Antibody variants against a charged loop surface of SUSD2

This site on human Sushi domain-containing protein 2 (SUSD2) poses a problem of mixed chemistry. Its loops present arginines and a glutamate close together, while a nearby helix offers aromatic and aliphatic surface. An antibody has to accommodate both signs of charge, and make up for the water it strips from them, while also fitting the nonpolar patch.

Target sequence: RLASAFGDPHFVTFDGTNFTFNGRGEYVLLEAALTDLRVQARAQPGTMSNGTETRGTGLTAVAVQEGNSDVVEVRLANRTGGLEVLLNQEVLSFTEQSWMDLKGMFLSVAAGDRVSIMLASGAGLEVSVQGPFLSVSVLLPEKFLTHTHGLLGTLNNDPTDDFTLHSGRVLPPGTSPQELFLFGANWTVHNASSL

Starting antibody Fv: VH: QVTLVESGGGVVQPGRSLRLSCAFSGFSLSTRGYDVGWIRQAPGKGLEWVAEIWYDDDKKYNPALKSRFTISRDNSKNTLYLQMNSLRAEDTAVYFCARDRYYDSGWAFDIWGQGTTVTVSS VL: DIQMTQSPSFLSASVGDRVSITCKASQGISSYVAWYQQKPGKAPKLLIYDASTLQSGVPDRFSGSGSGTDFTLTISSLQPEDFATYYCQQSHRFPLTFGQGTKLEIK

Backbone model:
Amino acid sequence: RLASAFGDPHFVTFDGTNFTFNGRGEYVLLEAALTDLRVQARAQPGTMSNGTETRGTGLTAVAVQEGNSDVVEVRLANRTGGLEVLLNQEVLSFTEQSWMDLKGMFLSVAAGDRVSIMLASGAGLEVSVQGPFLSVSVLLPEKFLTHTHGLLGTLNNDPTDDFTLHSGRVLPPGTSPQELFLFGANWTVHNASSL
Amino acid sequence: QVTLVESGGGVVQPGRSLRLSCAFSGFSLSTRGYDVGWIRQAPGKGLEWVAEIWYDDDKKYNPALKSRFTISRDNSKNTLYLQMNSLRAEDTAVYFCARDRYYDSGWAFDIWGQGTTVTVSS
Amino acid sequence: DIQMTQSPSFLSASVGDRVSITCKASQGISSYVAWYQQKPGKAPKLLIYDASTLQSGVPDRFSGSGSGTDFTLTISSLQPEDFATYYCQQSHRFPLTFGQGTKLEIK
């Protein structure tokens, strides 16, 4: 099942719910206890080529870890306009090869502006450049059914509970833009949980 | 009912400093989905955006004013501030505080104060 | 910086007229445009956001249209209380910028 986040930032959950949330900070896109999968993203105003900032926000970095795997971050490269990939907070180079076999995951880079990550569980991420922001896609195998939390929603074939808070409280469909900040704030990454 | 009331305007000499305040009623500055900021209007002229502050204290400034003006807030007093240093004659204007509201696909200033007048003259 | 250019700068019209005010952005700004009305001695009032969405409490004789770089505010049947100055504003990029204004006067 596929979920995505792109643009300013627009989210499509695993169950097909669409929403836009102009938050700023680090957020949990996905947590799945089944494999100890964690996907976090940074949202902030984008920087245009002339140095000006967008009023709206979008994703500028995404990080992933599954179980005791390596931690991979993909972020916009400030000076070159493409993507940087960090392994355990160290920048990787793909000048000699376009792929890497890491602890618990496989990376590949296409054209310097697309990164694909395959995890041991069969979960996958695809990250590409979209203007001043990232486009992120997450693909989960069916074994994750009923096992997901975060901004990308619950994977249970019921889009009406995709706005589920940590407490289990569900914000209804048609939640106002201001109330979506409550959902986003609830899934904020704190320092101790940051990848 | 949300209301915004500016204060602190007055007549000052060039090179001096002035601090404007904006008191919010019926709305908490910590409310997510809203930013707050300052817009000014010189006599007989149009509107000019000055600065804006996010609920997490991130600040954005008009580049022409960034070196001299500082936006801040005190959530415990529910008050927005604008510190203006090294004032010049061209800073003479009515200063409005305003709430910048997030809508599904954009932002707009939905509530404004009545303004406070700053006059910079020798 | 994105410049917002309004035309006309002045508009003279009679009650009951249909009037239009245009705003042109120096760069593409999608639909991130708001329109404000300001009467003398008063603060601006939000009329339209997201190029075409009417703010709550604003009469439906006001409408907005456009995307990209060209935007229009239309008043379908002018009323006495509509004589004011009108501003467009882009909210696509910092610094936020306003048009220079259009003063609408009674003929």

Residues are numbered sequentially along each chain, not by an antibody scheme. All structures and outcomes here are computed, so experiments could tell a different story.

1. With glutamine in place of heavy Lys60, predicted affinity is far lower than at the start. The lysine, in CDR-H2, forms a salt bridge with target Glu53, which neutral glutamine cannot do. Losing that charge pair is a plausible cause, but the variant cannot be placed reliably on the target, so its contacts are unknown. The starting design remains the running best.

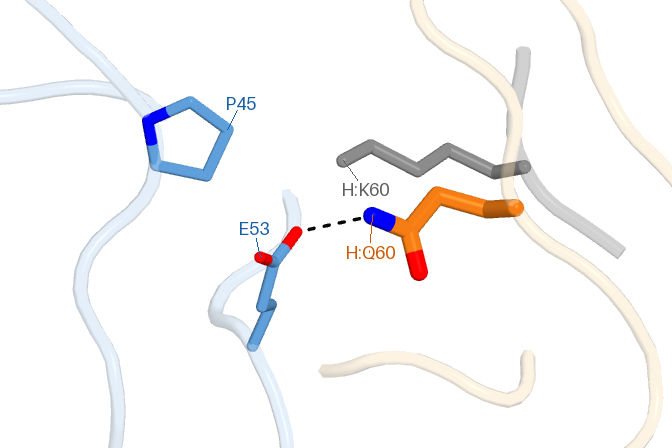
Glutamine (orange) in place of heavy Lys60 (gray), with target Pro45 and Glu53 in blue. Here and below, any dashes link polar atoms that lie close in one sampled model; some don't hold up in repeat predictions, and the text doesn't count them.

2. Arginine in place of heavy Lys60 is predicted to strengthen binding. It keeps the salt bridge to target Glu53 and also lies against that residue. Its longer reach and broad guanidinium group may suit the carboxylate well enough to outweigh the nearby positive charge of target Arg24. This variant becomes the running best.

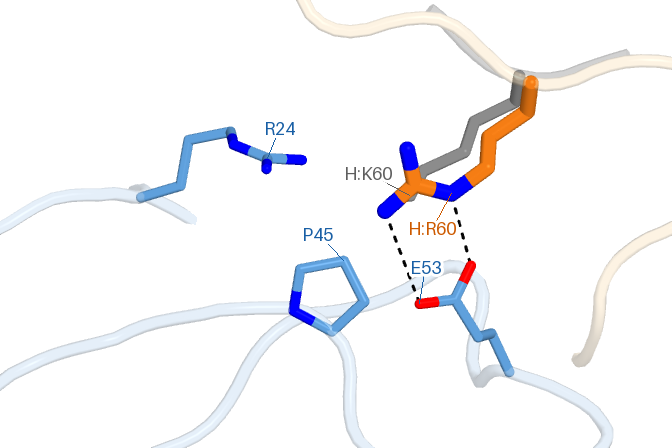
Arginine in place of heavy Lys60, with target Arg24, Pro45 and Glu53.

3. Valine in place of heavy Arg32 leaves predicted affinity about the same. In CDR-H1, the arginine rests against Phe181 and Ala185 of the target helix, whereas valine touches Phe181 and Leu182. Elsewhere, the light chain gains hydrogen bonds to target Asn50 and Thr52, while the heavy chain loses those to target Asn22 and the Arg24 backbone. Charge seems dispensable at this position, but the mutation is not carried forward.

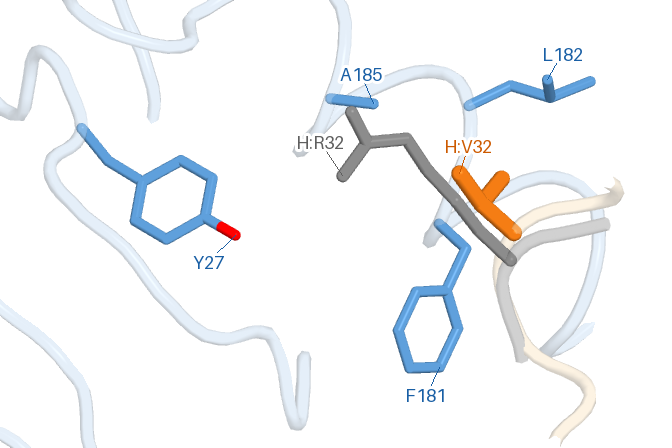
Valine in place of heavy Arg32, with target Tyr27, Phe181, Leu182 and Ala185.

4. Valine in place of heavy Arg60 is predicted to destabilize the complex severely. A short hydrocarbon branch offers target Glu53 neither the charge nor the reach of arginine. That explanation is an inference from the old contacts, because no trustworthy bound arrangement emerges for the variant. The running best keeps arginine.

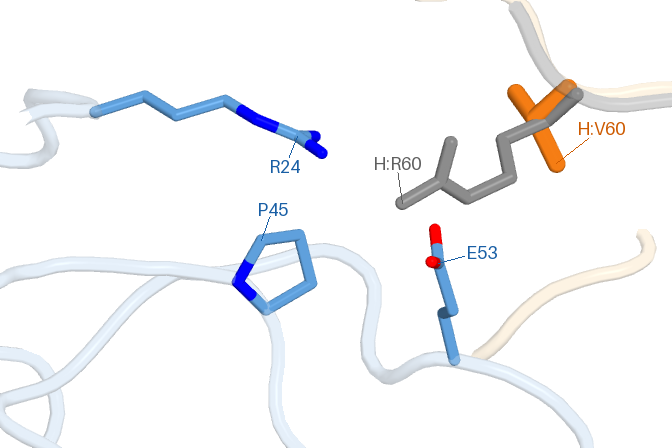
Valine in place of heavy Arg60, with target Arg24, Pro45 and Glu53.

5. With serine in place of heavy Tyr102, predicted affinity is essentially unchanged. This CDR-H3 tyrosine contacts target Asn22, Pro177 and Phe181, and its backbone hydrogen-bonds to Gln178. Serine only grazes target Arg55 and Phe181. However, neighboring heavy Tyr103 now meets Pro177 and Gln178 and hydrogen-bonds to the latter, which may compensate for the missing ring. Heavy Tyr102 stays.

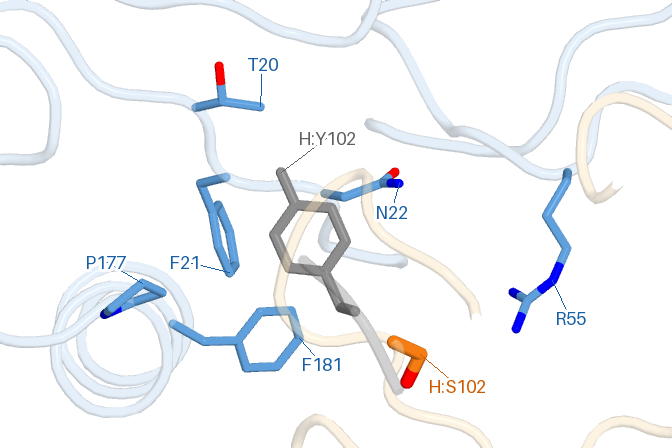
Serine in place of heavy Tyr102, with target residues including Asn22, Arg55, Pro177 and Phe181.

6. Leucine in place of heavy Arg32 gives higher predicted affinity. It retains the contact with target Phe181 and gives up Ala185, while heavy Tyr102 picks up target Thr20. Leucine may fit the phenyl ring without the cost of partly burying a charge. Since valine made no real difference, shape or reach probably matters along with hydrophobicity. Heavy Leu32 joins the running best.

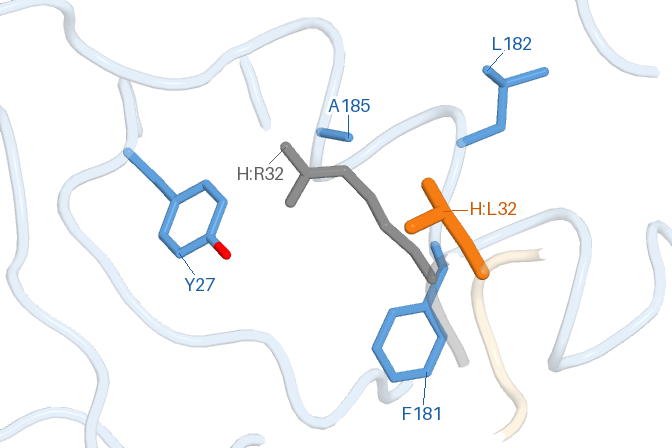
Leucine in place of heavy Arg32, with target Tyr27, Phe181, Leu182 and Ala185.

7. Leucine in place of light Ser91 is predicted to stabilize the complex. Both side chains at this CDR-L3 position make only marginal contact with target Arg55, so local contacts do not explain the gain. Around target Arg24, heavy Asp35 gains a salt bridge and heavy Tyr55 and Asp56 come into contact, while heavy Asp58 loses its bridge and packing. The effect may therefore be indirect. The mutation is carried forward.

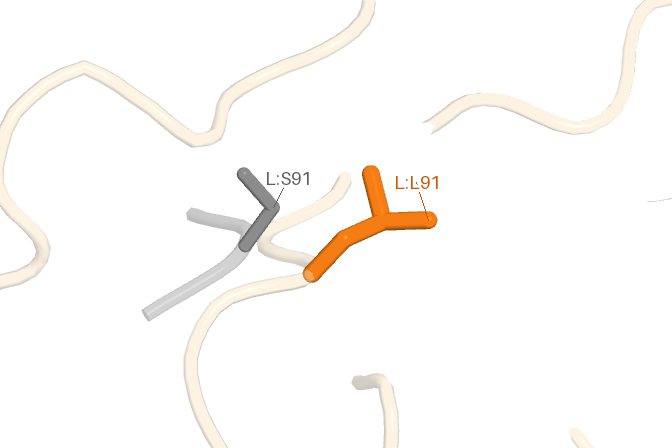
Leucine in place of light Ser91, with no target residue near enough to be drawn.

8. With tryptophan in place of light Phe94, predicted affinity is lower. The phenylalanine, in CDR-L3, lies against target Thr54 and Arg55 and shares a backbone hydrogen bond with Glu53. Tryptophan preserves the bond and the Arg55 contact but packs against Glu53 instead of Thr54. Target Arg55 also loses its salt bridge to heavy Glu52 and its contact with light Leu96, suggesting that the larger ring disturbs its surroundings. The running best is unchanged.

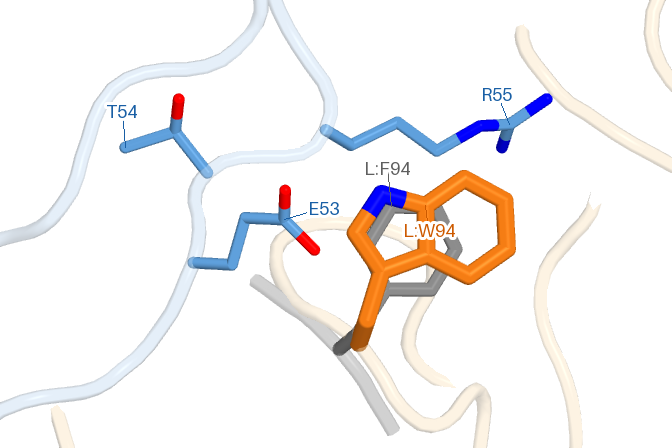
Tryptophan in place of light Phe94, with target Glu53, Thr54 and Arg55.

9. Asparagine in place of heavy Arg60 is predicted to weaken binding greatly. The short, neutral amide cannot reproduce the salt bridge to target Glu53, and the modelled complex is too uncertain for new contacts to be read. Together with glutamine in round 1, this suggests that hydrogen-bonding ability cannot substitute for charge here. Arginine is retained.

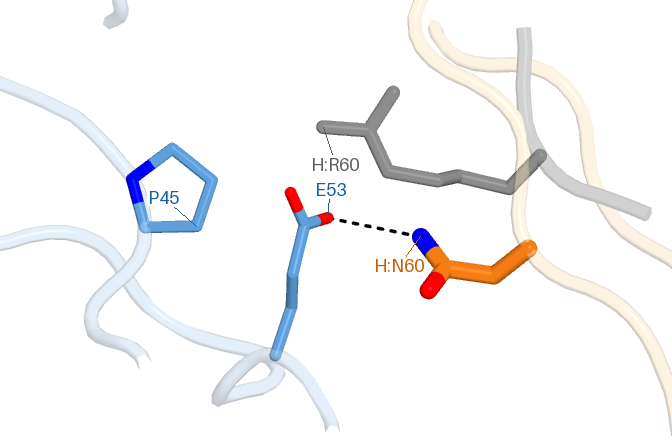
Asparagine in place of heavy Arg60, with target Pro45 and Glu53.

10. This round combines tryptophan in place of heavy Asp100 with arginine in place of light Phe94, and predicted affinity is far lower. In CDR-H3, the aspartate's salt bridge to target Arg55 gives way to simple packing. Light Arg94 gains a salt bridge to target Glu53 and a hydrogen bond to the Thr54 backbone, but it puts positive charge beside Arg55. Both mutations plausibly make that target arginine harder to bury, though their effects cannot be separated. Neither is kept.

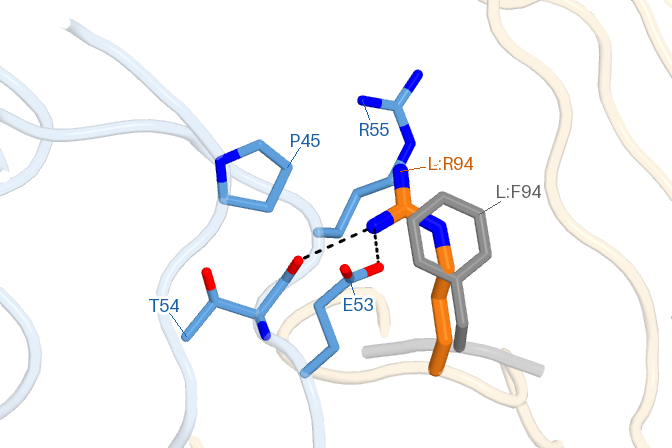
Arginine in place of light Phe94, with target Pro45, Glu53, Thr54 and Arg55.

11. Glutamine in place of heavy Asp35, together with asparagine in place of light Arg93, is predicted to weaken binding. The CDR-H1 aspartate forms salt bridges with target Arg24 and Arg55, whereas glutamine merely brushes Arg55. In CDR-L3, asparagine keeps the hydrogen bond to target Thr52 and trades contact with Met48 for Glu53. The lost charge pairs are a likely cause, but the round does not isolate them. Both mutations are dropped.

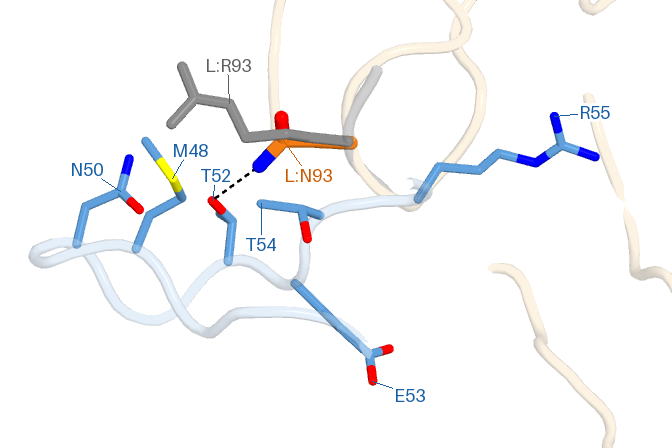
Asparagine in place of light Arg93, with target residues including Met48, Thr52 and Glu53.

12. With serine in place of light Arg93 and tyrosine in place of light Phe94, predicted affinity is higher. Serine only skims the target loop, giving up the packing against Met48 and the hydrogen bond to Thr52. Tyrosine keeps the backbone bond to target Glu53 and the contact with Arg55, though not with Thr54. Target Arg55 gains a hydrogen bond from the backbone of heavy Arg101 and loses contact with light Leu96. Less positive charge near Arg55 may help, but neither mutation can be credited alone. Both enter the running best.

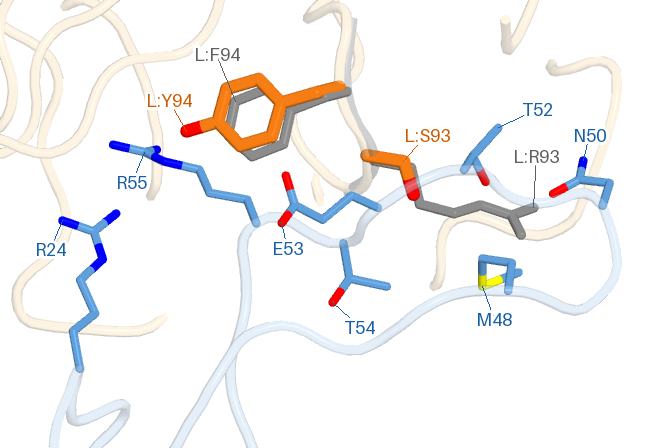
Serine in place of light Arg93 and tyrosine in place of light Phe94, with target residues including Met48, Thr52, Glu53, Thr54 and Arg55.

13. Leucine in place of heavy Tyr55 is predicted to destabilize the complex. The CDR-H2 tyrosine spans target Arg24 and Phe181, linking loop and helix, while leucine hardly reaches Arg24. Target Arg55 also loses its bridge to heavy Glu52 and its bond to the heavy Arg101 backbone. The long, flat tyrosine side chain seems to fill a space that leucine cannot, and it stays.

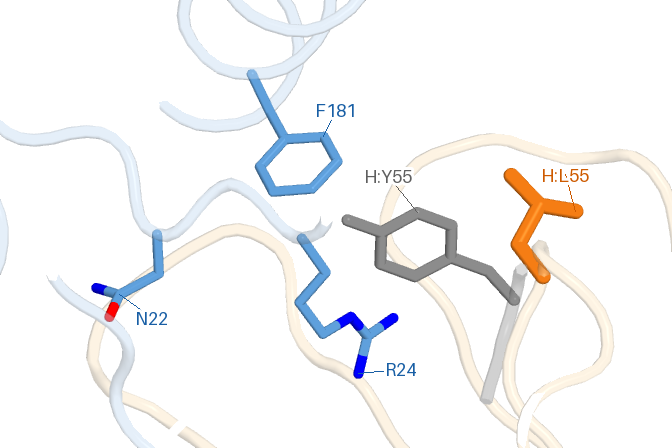
Leucine in place of heavy Tyr55, with target Asn22, Arg24 and Phe181.

14. Leucine in place of heavy Arg60 makes predicted affinity far lower. The salt bridge and packing with target Glu53 shrink to a glancing contact. New hydrogen bonds from heavy Tyr55 and Tyr102 to target Arg24 apparently do not compensate. As with the other neutral residues tried here, missing charge is the simplest explanation, and the mutation is discarded.

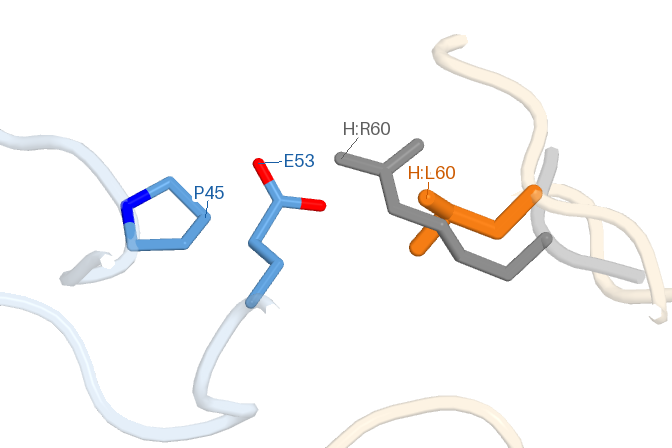
Leucine in place of heavy Arg60, with target Pro45 and Glu53.

The best design overall comes from round 12 and carries heavy Leu32 and Arg60 with light Leu91, Ser93 and Tyr94. Its predicted affinity is far higher than that of the start, and its interface is modelled with confidence.

Final sequence: VH: QVTLVESGGGVVQPGRSLRLSCAFSGFSLSTLGYDVGWIRQAPGKGLEWVAEIWYDDDKRYNPALKSRFTISRDNSKNTLYLQMNSLRAEDTAVYFCARDRYYDSGWAFDIWGQGTTVTVSS VL: DIQMTQSPSFLSASVGDRVSITCKASQGISSYVAWYQQKPGKAPKLLIYDASTLQSGVPDRFSGSGSGTDFTLTISSLQPEDFATYYCQQLHSYPLTFGQGTKLEIK

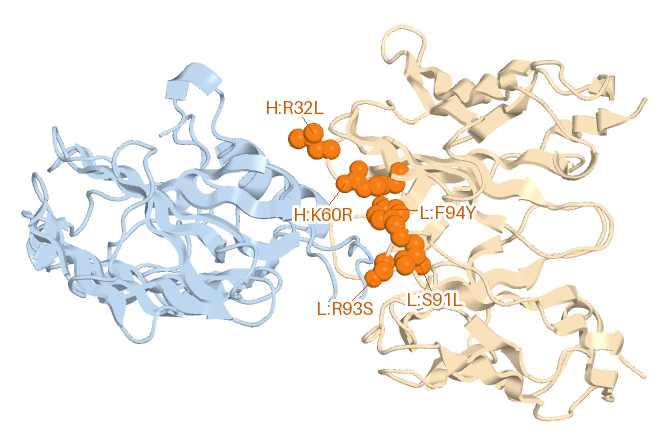
The whole final complex, with the target pale blue, the antibody pale orange and the side chains that differ from the start as orange spheres.

The predictions most clearly favor a positive charge at heavy position 60, facing target Glu53, with arginine ahead of lysine. Target Arg55 is met by acids, heavy Asp35, Glu52 and Asp100, and by the rings of heavy Tyr102, heavy Trp107 and light Tyr94. The acids look worth keeping, although that evidence comes from contacts and paired mutations. Against target Phe181, the predictions favor leucine at heavy 32 and tyrosine at heavy 55, while heavy 102 tolerates serine. In the light chain they favor leucine at 91 and the pairing of serine at 93 with tyrosine at 94. They argue against neutral residues at heavy 60, leucine at heavy 55, tryptophan at light 94, and combinations that remove an acid from beside target Arg55, especially when they also bring in a positive charge.